The target is a bacterial protein annotated as a DSP-PTPase phosphatase fused to an NAD+ kinase domain, and this sequence may cover just one domain. The site combines a strand edge with neighboring helices and loops.

Target sequence: MVNTIFNFYAYSNKLAAGGQPTEEQIIALKDDGFEAIVSISPTSTKNYLPAEAEVTEKLNLEYVHYPIDCSNLKDNHYHMFKNIMKGLAGKKVFVHCGGNIKSSNLIHMYNVLEHGVSEKESIKELKRIQQPEEKWFDYFKRMGLQGLS

Starting minibinder, 71 residues: MTEEEAEQVRKNLSKAVALFLQNVGKKISLPDYKSGESDPEYAEKQEKLVEELAAKMTPEQRAELEKELKQ

Co-folded model of the target and the binder:
């Protein structure tokens, strides 16, 4: 059920990412033991689910909505994401945007910068999900990664 | 507000969000952006959110937030 979420990827038993889940897929996330959902999609995202906040509330899922406009990546976009993830430490979290481009890029940064995951291994993992655009490699370097491609 | 003040508001909000999620564990919806909105205009919405989150905290939690904001 959760594997049907667009571009779904499980990093561990406590962290997964994907594209925009449907209402049925949010129910499946709850049933799989997820405790929190983090959406970084602006409400203008084509596949945005307007009911997401309501569905998560009915299911007693914790819900963080932090819309990120990646046309103008700011240092604070990562700093806020990092602090959201730190605030949810110990919980089983699903992070999503429209298609798991922004989410996977931010998690790559988080794993390397905050948890000391090898950047060489983390970029291999990221490429299983999507190929980052050049602006994201520029952002990785700006925020303190080597920017290995 | 100035660009420096706006940057400080952004830092304050990120710390407040972490503490809120750790201690209250509820929902947060950060403001969506508007086309053409300046960084200071967006920061004013963020500043209001810091106040709202702090109002939901205990005195001990607010003291911890204030300590974090001074770092």
């Amino acid at each position: 059920m959760v594997n049907t979420i667009f571009n779904f990827y499980a990093y561990s038993n406590k962290l997964a990412a994907g594209g925009q889940p449907t209402e049925e897929q949010i129910i499946a996330l709850k049933d799989d033991g997820f405790e929190a959902i983090v959406s970084i999609s602006p409400t203008s995202t084509k596949n945005y689910l307007p009911a997401e906040a309501e569905v998560t509330e009915k299911l007693n899922l914790e819900y963080v909505h932090y819309p990120i406009d990646c046309s103008n990546l700011k240092d604070n976009h990562y700093h806020m994401f990092k602090n959201i993830m730190k605030g949810l430490a110990g919980k089983k979290v699903f992070v999503h945007c429209g298609g798991n481009i922004k989410s996977s890029n931010l998690i790559h940064m988080y794993n390397v910068l905050e948890h000391g995951v090898s950047e060489k291994e983390s970029i291999k993992e990221l490429k299983r999900i999507q190929q980052p655009e050049e602006k994201w490699f520029d952002y990785f370097k700006r925020m303190g990664l080597q920017g290995l491609s | 507000m100035t660009e420096e003040e706006a940057e400080q508001v952004r830092k304050n909000l990120s710390k407040a969000v972490a503490l809120f999620l750790q201690n209250v564990g509820k929902k947060i919806s950060l403001p969506d952006y508007k086309s053409g909105e300046s960084d200071p205009e967006y920061a004013e919405k963020q500043e209001k959110l810091v106040e709202e989150l702090a109002a939901k905290m205990t005195p001990e939690q607010r003291a911890e937030l204030e300590k974090e904001l001074k770092q």

All structures and binding effects here are computed predictions, not laboratory measurements.

The binder's first helix lays Leu13, Ser14, Val17 and Leu21 along a target surface that includes Met80, Asn83, Ile84 and Leu88. Binder Ile28 and Leu30 pair through their backbones with the target strand at Tyr63 and His65. Each trial mutates the reference, meaning the best design so far, initially this one.

Trial 1 is S14D, and predicted binding deteriorates sharply. Aspartate touches target Met80 and Asn83 just as serine does, while binder Asp39 loses its salt bridge to target Lys74. A charge held so close to the helix may be hard to keep solvated, though the contacts do not establish that.

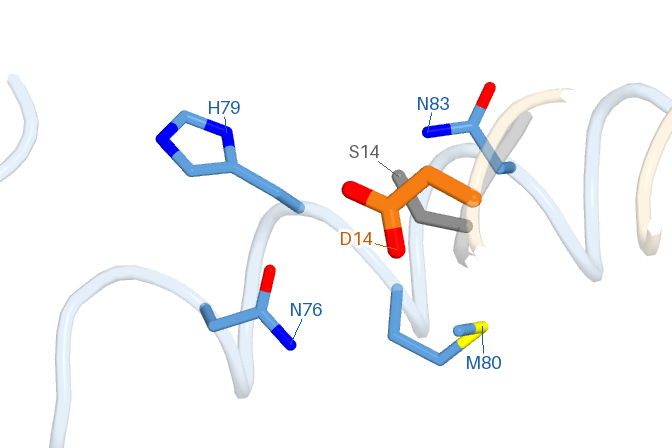
S14D beside target Asn76, His79, Met80 and Asn83, with the old side chain gray, the new one orange and target residues blue. In every panel, a dashed line is a polar contact in that particular model; the text counts only contacts that most of the models share.

In trial 2, the modelled L13F/V17W/D32V variant binds far less favorably than the reference. It has no reliable placement on the target. Binder Leu13 and Val17 both normally rest on target Met80, so two aromatics may overcrowd it, but valine also removes the carboxylate that hydrogen-bonds to target Thr43.

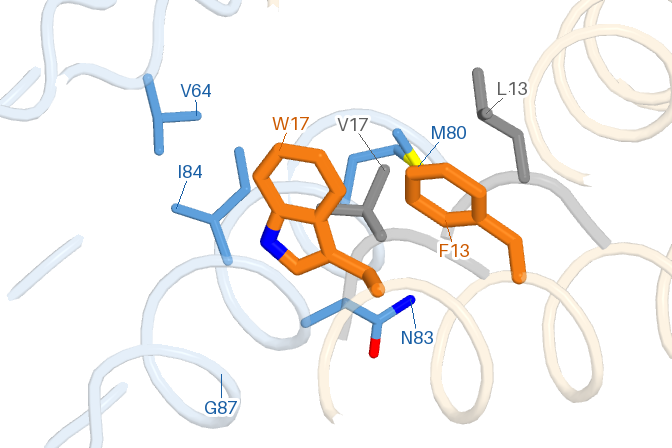
V17W and L13F with target Val64, Met80, Asn83, Ile84 and Gly87.

With Q22R in trial 3, predicted binding holds steady. Glutamine rests against target Gly87, whereas arginine makes a backbone-to-backbone hydrogen bond with it. That bond makes no use of the new positive charge, and the mutation is not kept.

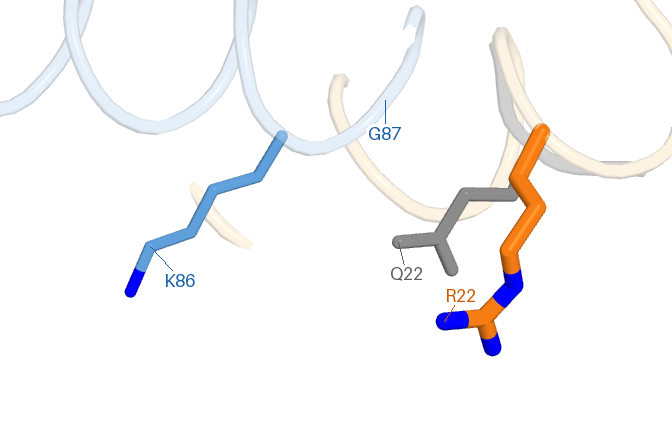
Q22R near target Lys86 and Gly87.

Relative to the reference, trial 4's S14L/G25V/K26W is predicted to bind much worse. No dependable complex emerges. Binder Gly25 and Lys26 only graze the target, so replacing them may disturb the turn from helix to strand, although leucine facing target Met80 and Asn83 could also be responsible.

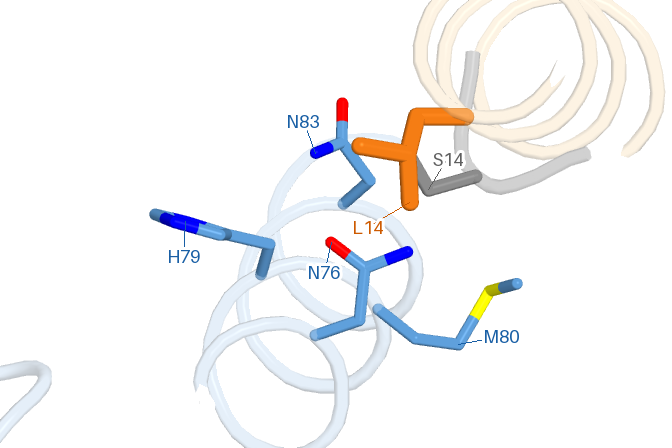
S14L among target Asn76, His79, Met80 and Asn83.

Trial 5 puts S14D/A18K/G25P in the binder, which greatly weakens computed binding. Aspartate now hydrogen-bonds to target Asn83 but leaves Met80. Lysine reaches target Lys86 and Gly87 instead of Asn83, bringing like charges together, and proline makes no lasting contact. S14D is already costly alone, so the other two need not be to blame.

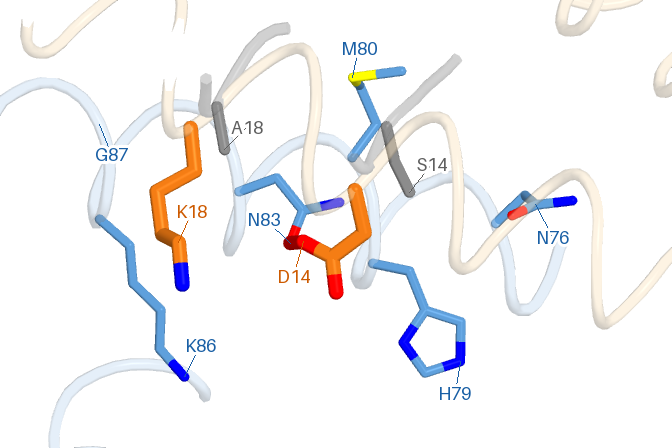
S14D and A18K with target Met80, Asn83, Lys86 and Gly87.

If I28L is made, as in trial 6, binding is expected to be comparable. Both residues form the same backbone hydrogen bonds with target Tyr63 and His65, which probably explains why the swap matters little. The reference keeps isoleucine.

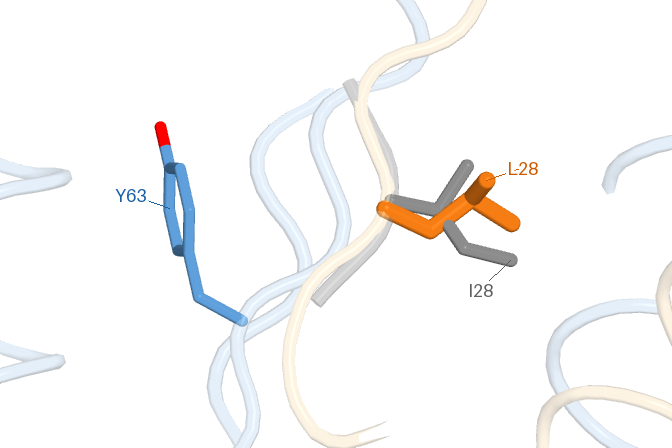
I28L next to target Tyr63.

After R10K/Q22V/Y33F in trial 7, predicted binding deteriorates. Lysine retains the contact with target Asn76, valine retains the one with target Gly87, and neither aromatic at binder position 33 engages steadily. Elsewhere, packing against target Glu57 and the salt bridge to target Lys74 disappear, but the mutated residues' own contacts offer no explanation.

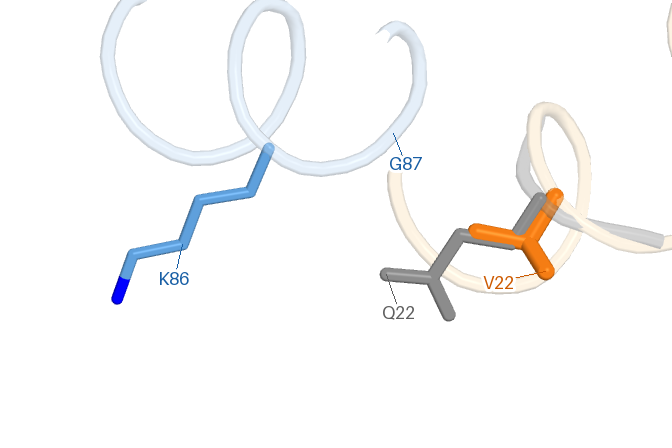
Q22V beside target Lys86 and Gly87.

Trial 8's Q22K/G25K/Y33G variant binds far less favorably than the reference in the model. Its position on the target is uncertain. The original residues contribute little beyond a contact with target Gly87, so removing glycine from one binder loop and adding it to another may act through backbone shape and flexibility.

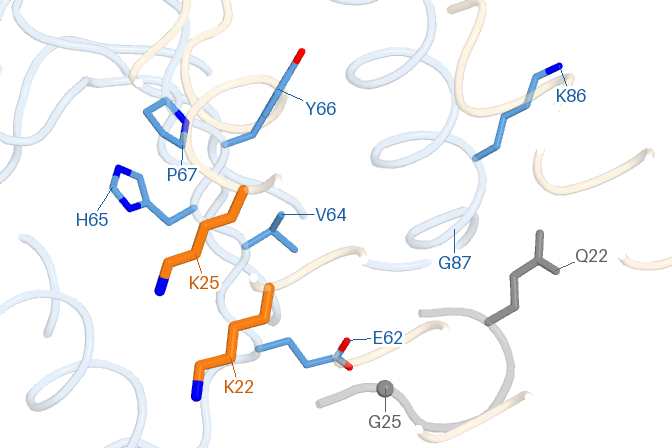
Q22K and G25K laid onto the reference pose, near target Glu62, Val64, Lys86 and Gly87.

With L13V/S14N in trial 9, computed binding stays about level. The shorter valine largely withdraws from target Met80, while asparagine keeps serine's packing and adds a hydrogen bond to target Asn76. The two could offset each other or both be neutral, and neither is carried forward.

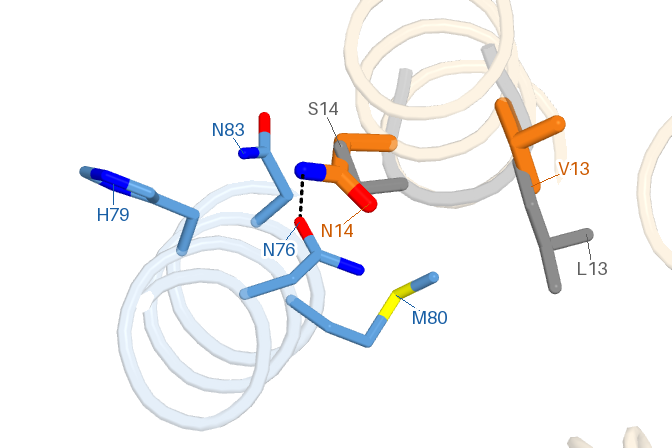
S14N and L13V facing target Asn76, His79, Met80 and Asn83.

Trial 10, K27I/L30K/Y33G, is predicted to bind much worse than the reference. There is no trustworthy pose, but the old contacts suggest reasons. Isoleucine cannot reproduce binder Lys27's salt bridge to target Glu57, and L30K puts a charge where leucine sits against target Tyr66 and Met80. The glycine may also loosen the binder loop.

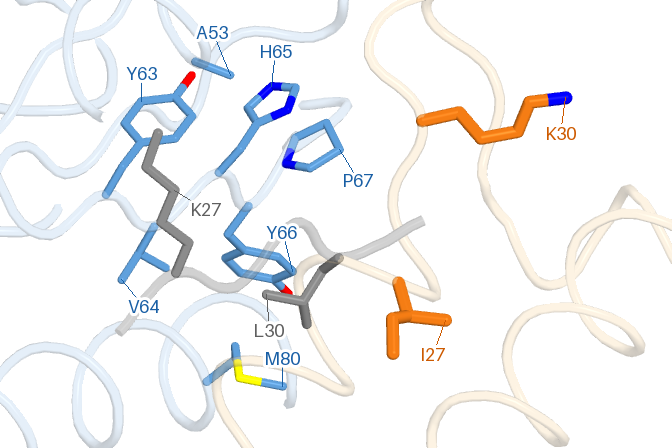
L30K and K27I overlaid on the reference pose, with target Ala53, Tyr63, Tyr66 and Met80.

In trial 11, L21W/L30M substantially weakens modelled binding. Methionine preserves the strand pairing and the packing on target Tyr66 and Met80. Tryptophan still meets target Val64, Gly87 and Leu88 but loses leucine's contact with Ile84, and binder Gln22 comes away from target Gly87. A poorly fitting indole is plausible, though not tested separately.

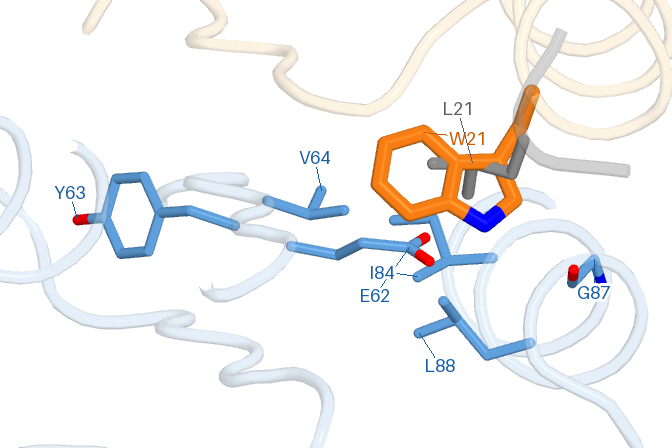
L21W against target Val64, Ile84, Gly87 and Leu88.

If R10V/S14E is made, as in trial 12, expected binding is comparable. Valine touches target Asn76 as arginine does, and glutamate adds target His79 to serine's contacts with Met80 and Asn83. The extra reach brings no net gain in this pair, so the reference stands.

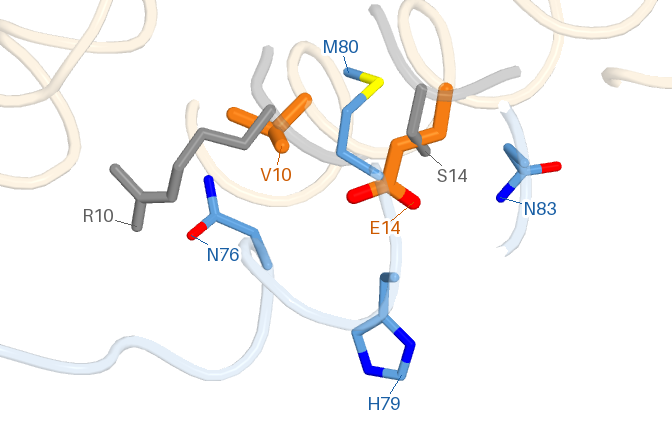
S14E and R10V with target Asn76, His79, Met80 and Asn83.

Predicted binding deteriorates after S14F/D32S in trial 13. Phenylalanine spreads over target Asn76, His79, Met80 and Asn83, while binder Ala18 loses touch with that Asn83. The new serine stays against target Pro67 without aspartate's hydrogen bonds to target Thr43. Broader coverage at one position does not guarantee a better design.

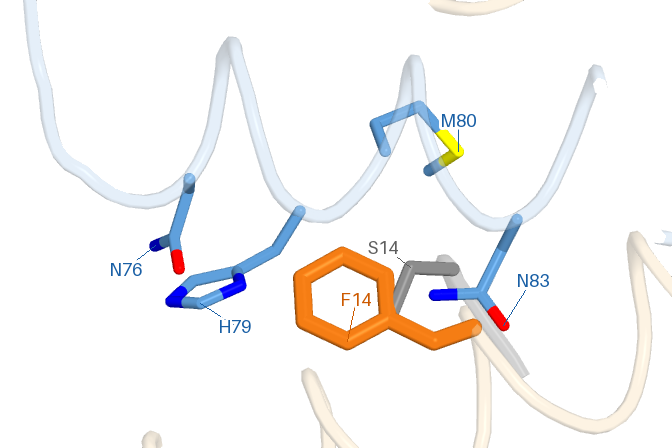
S14F beside target Asn76, His79, Met80 and Asn83.

In trial 14, the modelled S29H variant binds less favorably than the reference. Serine only brushes target His65, whereas histidine lies against both Tyr63 and His65 of the target. The added packing does not explain the decline, though a ring may be awkward to accommodate beside the paired strands.

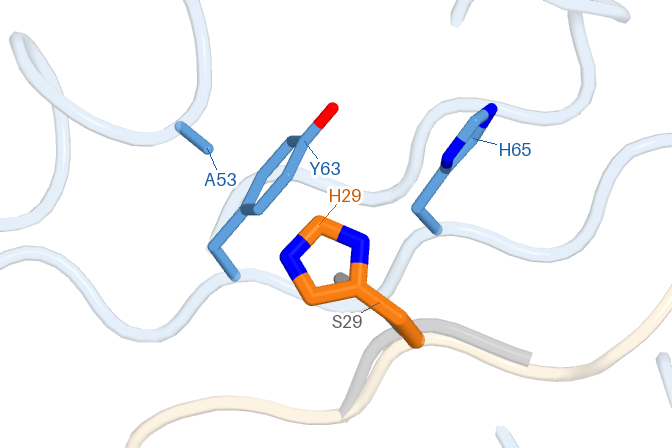
S29H near target Ala53, Tyr63 and His65.

With S14E alone in trial 15, predicted binding improves, and this variant becomes the reference. Glutamate again reaches target His79 as well as Met80 and Asn83. Binder Leu30 also gains target Ile84, and binder Leu21 forms a backbone hydrogen bond to target Lys91.

One more methylene than aspartate may let glutamate pack while holding its charge nearer solvent. The salt bridge to target Lys74 is lost with either acid, so it cannot explain their opposite outcomes. Comparison with trial 12 suggests that R10V cancels the benefit.

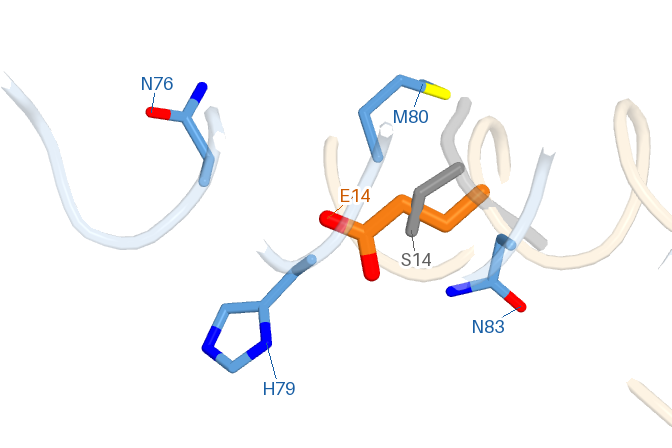
S14E facing target Asn76, His79, Met80 and Asn83.

Relative to that reference, trial 16's L13A/L30I is predicted to bind better, and both mutations are kept. Alanine gives up most of leucine's contact with target Met80. Isoleucine retains the backbone pairing with target His65 and the packing on Tyr66, Met80 and Ile84. Its beta branching may suit the strand, or alanine may relieve crowding, but the pair cannot be separated.

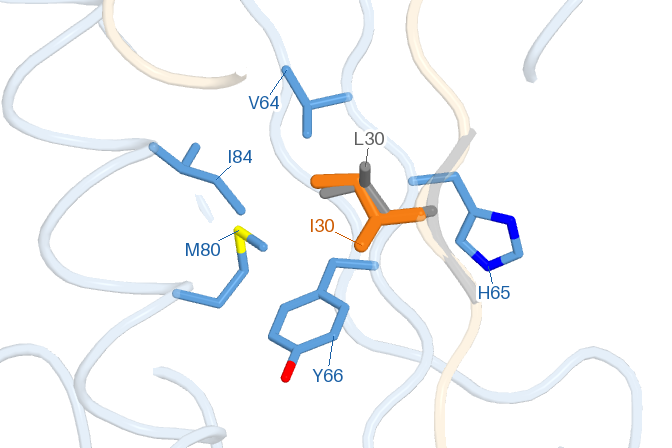
L30I with target Val64, His65, Tyr66, Met80 and Ile84.

Trial 17 introduces V17E/Y33R, which severely weakens computed binding. The model cannot place this variant with confidence. Glutamate would bring a charge onto target Met80 and Ile84, where valine offers a nonpolar surface. Arginine replaces a tyrosine that by now leans on target Lys74, so repulsion may contribute too.

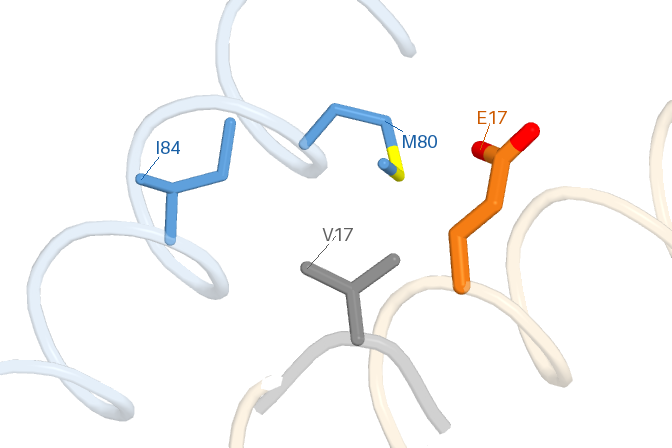
V17E beside target Met80 and Ile84.

If R10F/I28V/D32L is made, as in trial 18, binding is expected to be better, and all three enter the reference. Phenylalanine keeps the contact with target Asn76, which binder Tyr33 now also touches. Valine preserves the strand pairing and the packing on target Val64. Leucine trades aspartate's hydrogen bonds to target Asp69 and His77 for contact with target Pro67. A nonpolar partner plausibly suits that proline ring, but the gain belongs to the set.

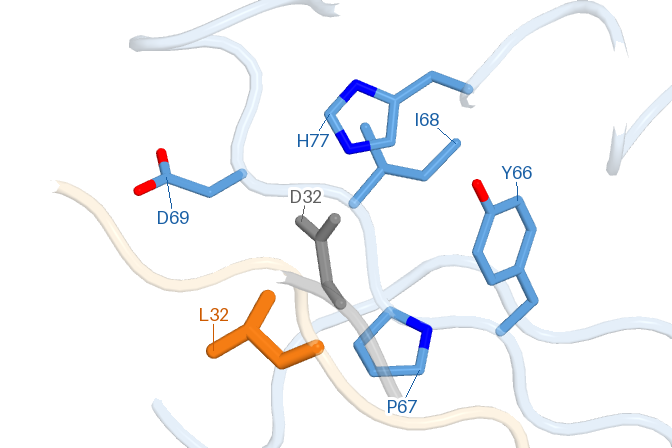
D32L near target Tyr66, Pro67, Ile68, Asp69 and His77.

After E14L/V28M/I30Y in trial 19, predicted binding deteriorates sharply, and the reference stays as it is. No reliable pose is available to interpret. Leucine removes the glutamate favored in trial 15, while two compact, beta-branched strand residues give way to longer ones that may crowd target Val64, Tyr66 and Met80.

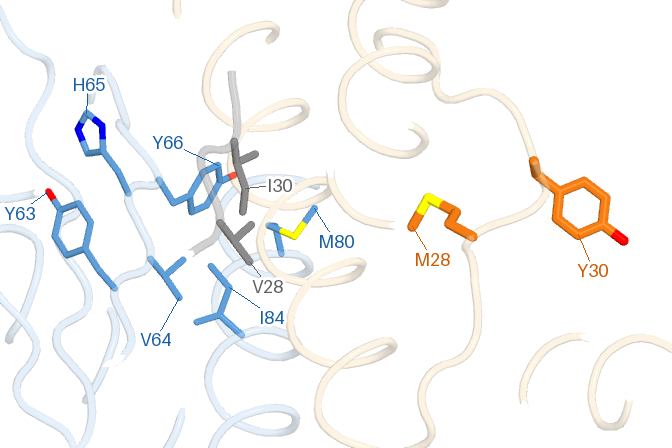
I30Y and V28M laid onto the reference pose, with target Val64, Tyr66, Met80 and Ile84.

The best design overall is therefore the one from trial 18. It carries R10F/L13A/S14E/I28V/L30I/D32L, has a confidently modelled interface, and is predicted to bind far better than the start.

Final sequence: MTEEEAEQVFKNAEKAVALFLQNVGKKVSIPLYKSGESDPEYAEKQEKLVEELAAKMTPEQRAELEKELKQ

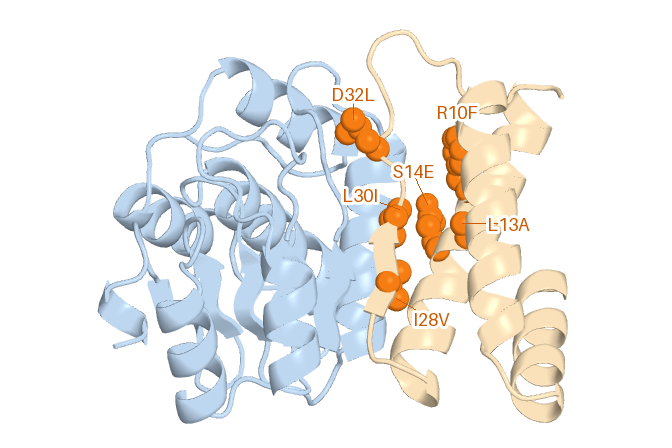
The whole final complex, with the target pale blue, the binder pale orange and side chains that differ from the start as orange spheres.

The predictions favor a binder that pairs a strand with target Tyr63 and His65 and covers the adjacent hydrophobic surface with modestly sized aliphatic side chains. Binder Val17, Leu21, Val28 and Ile30 do that job around target Val64, Tyr66, Met80, Ile84 and Leu88, and binder position 13 can be as small as alanine. The clearest single preference is glutamate at binder position 14, facing target His79, Met80 and Asn83. Around the edge, the favored design keeps binder Lys27 opposite target Glu57 and sets binder Phe10 and Leu32 against target Asn76 and Pro67, though none of these three is tested alone.

On the binder, the predictions argue directly against aspartate at 14 and histidine at 29. With less certainty, because the evidence comes from combined mutations, they also disfavor charges at 17 or 30, large aromatics at 17, 21 or 30, and replacing the loop glycine at 25.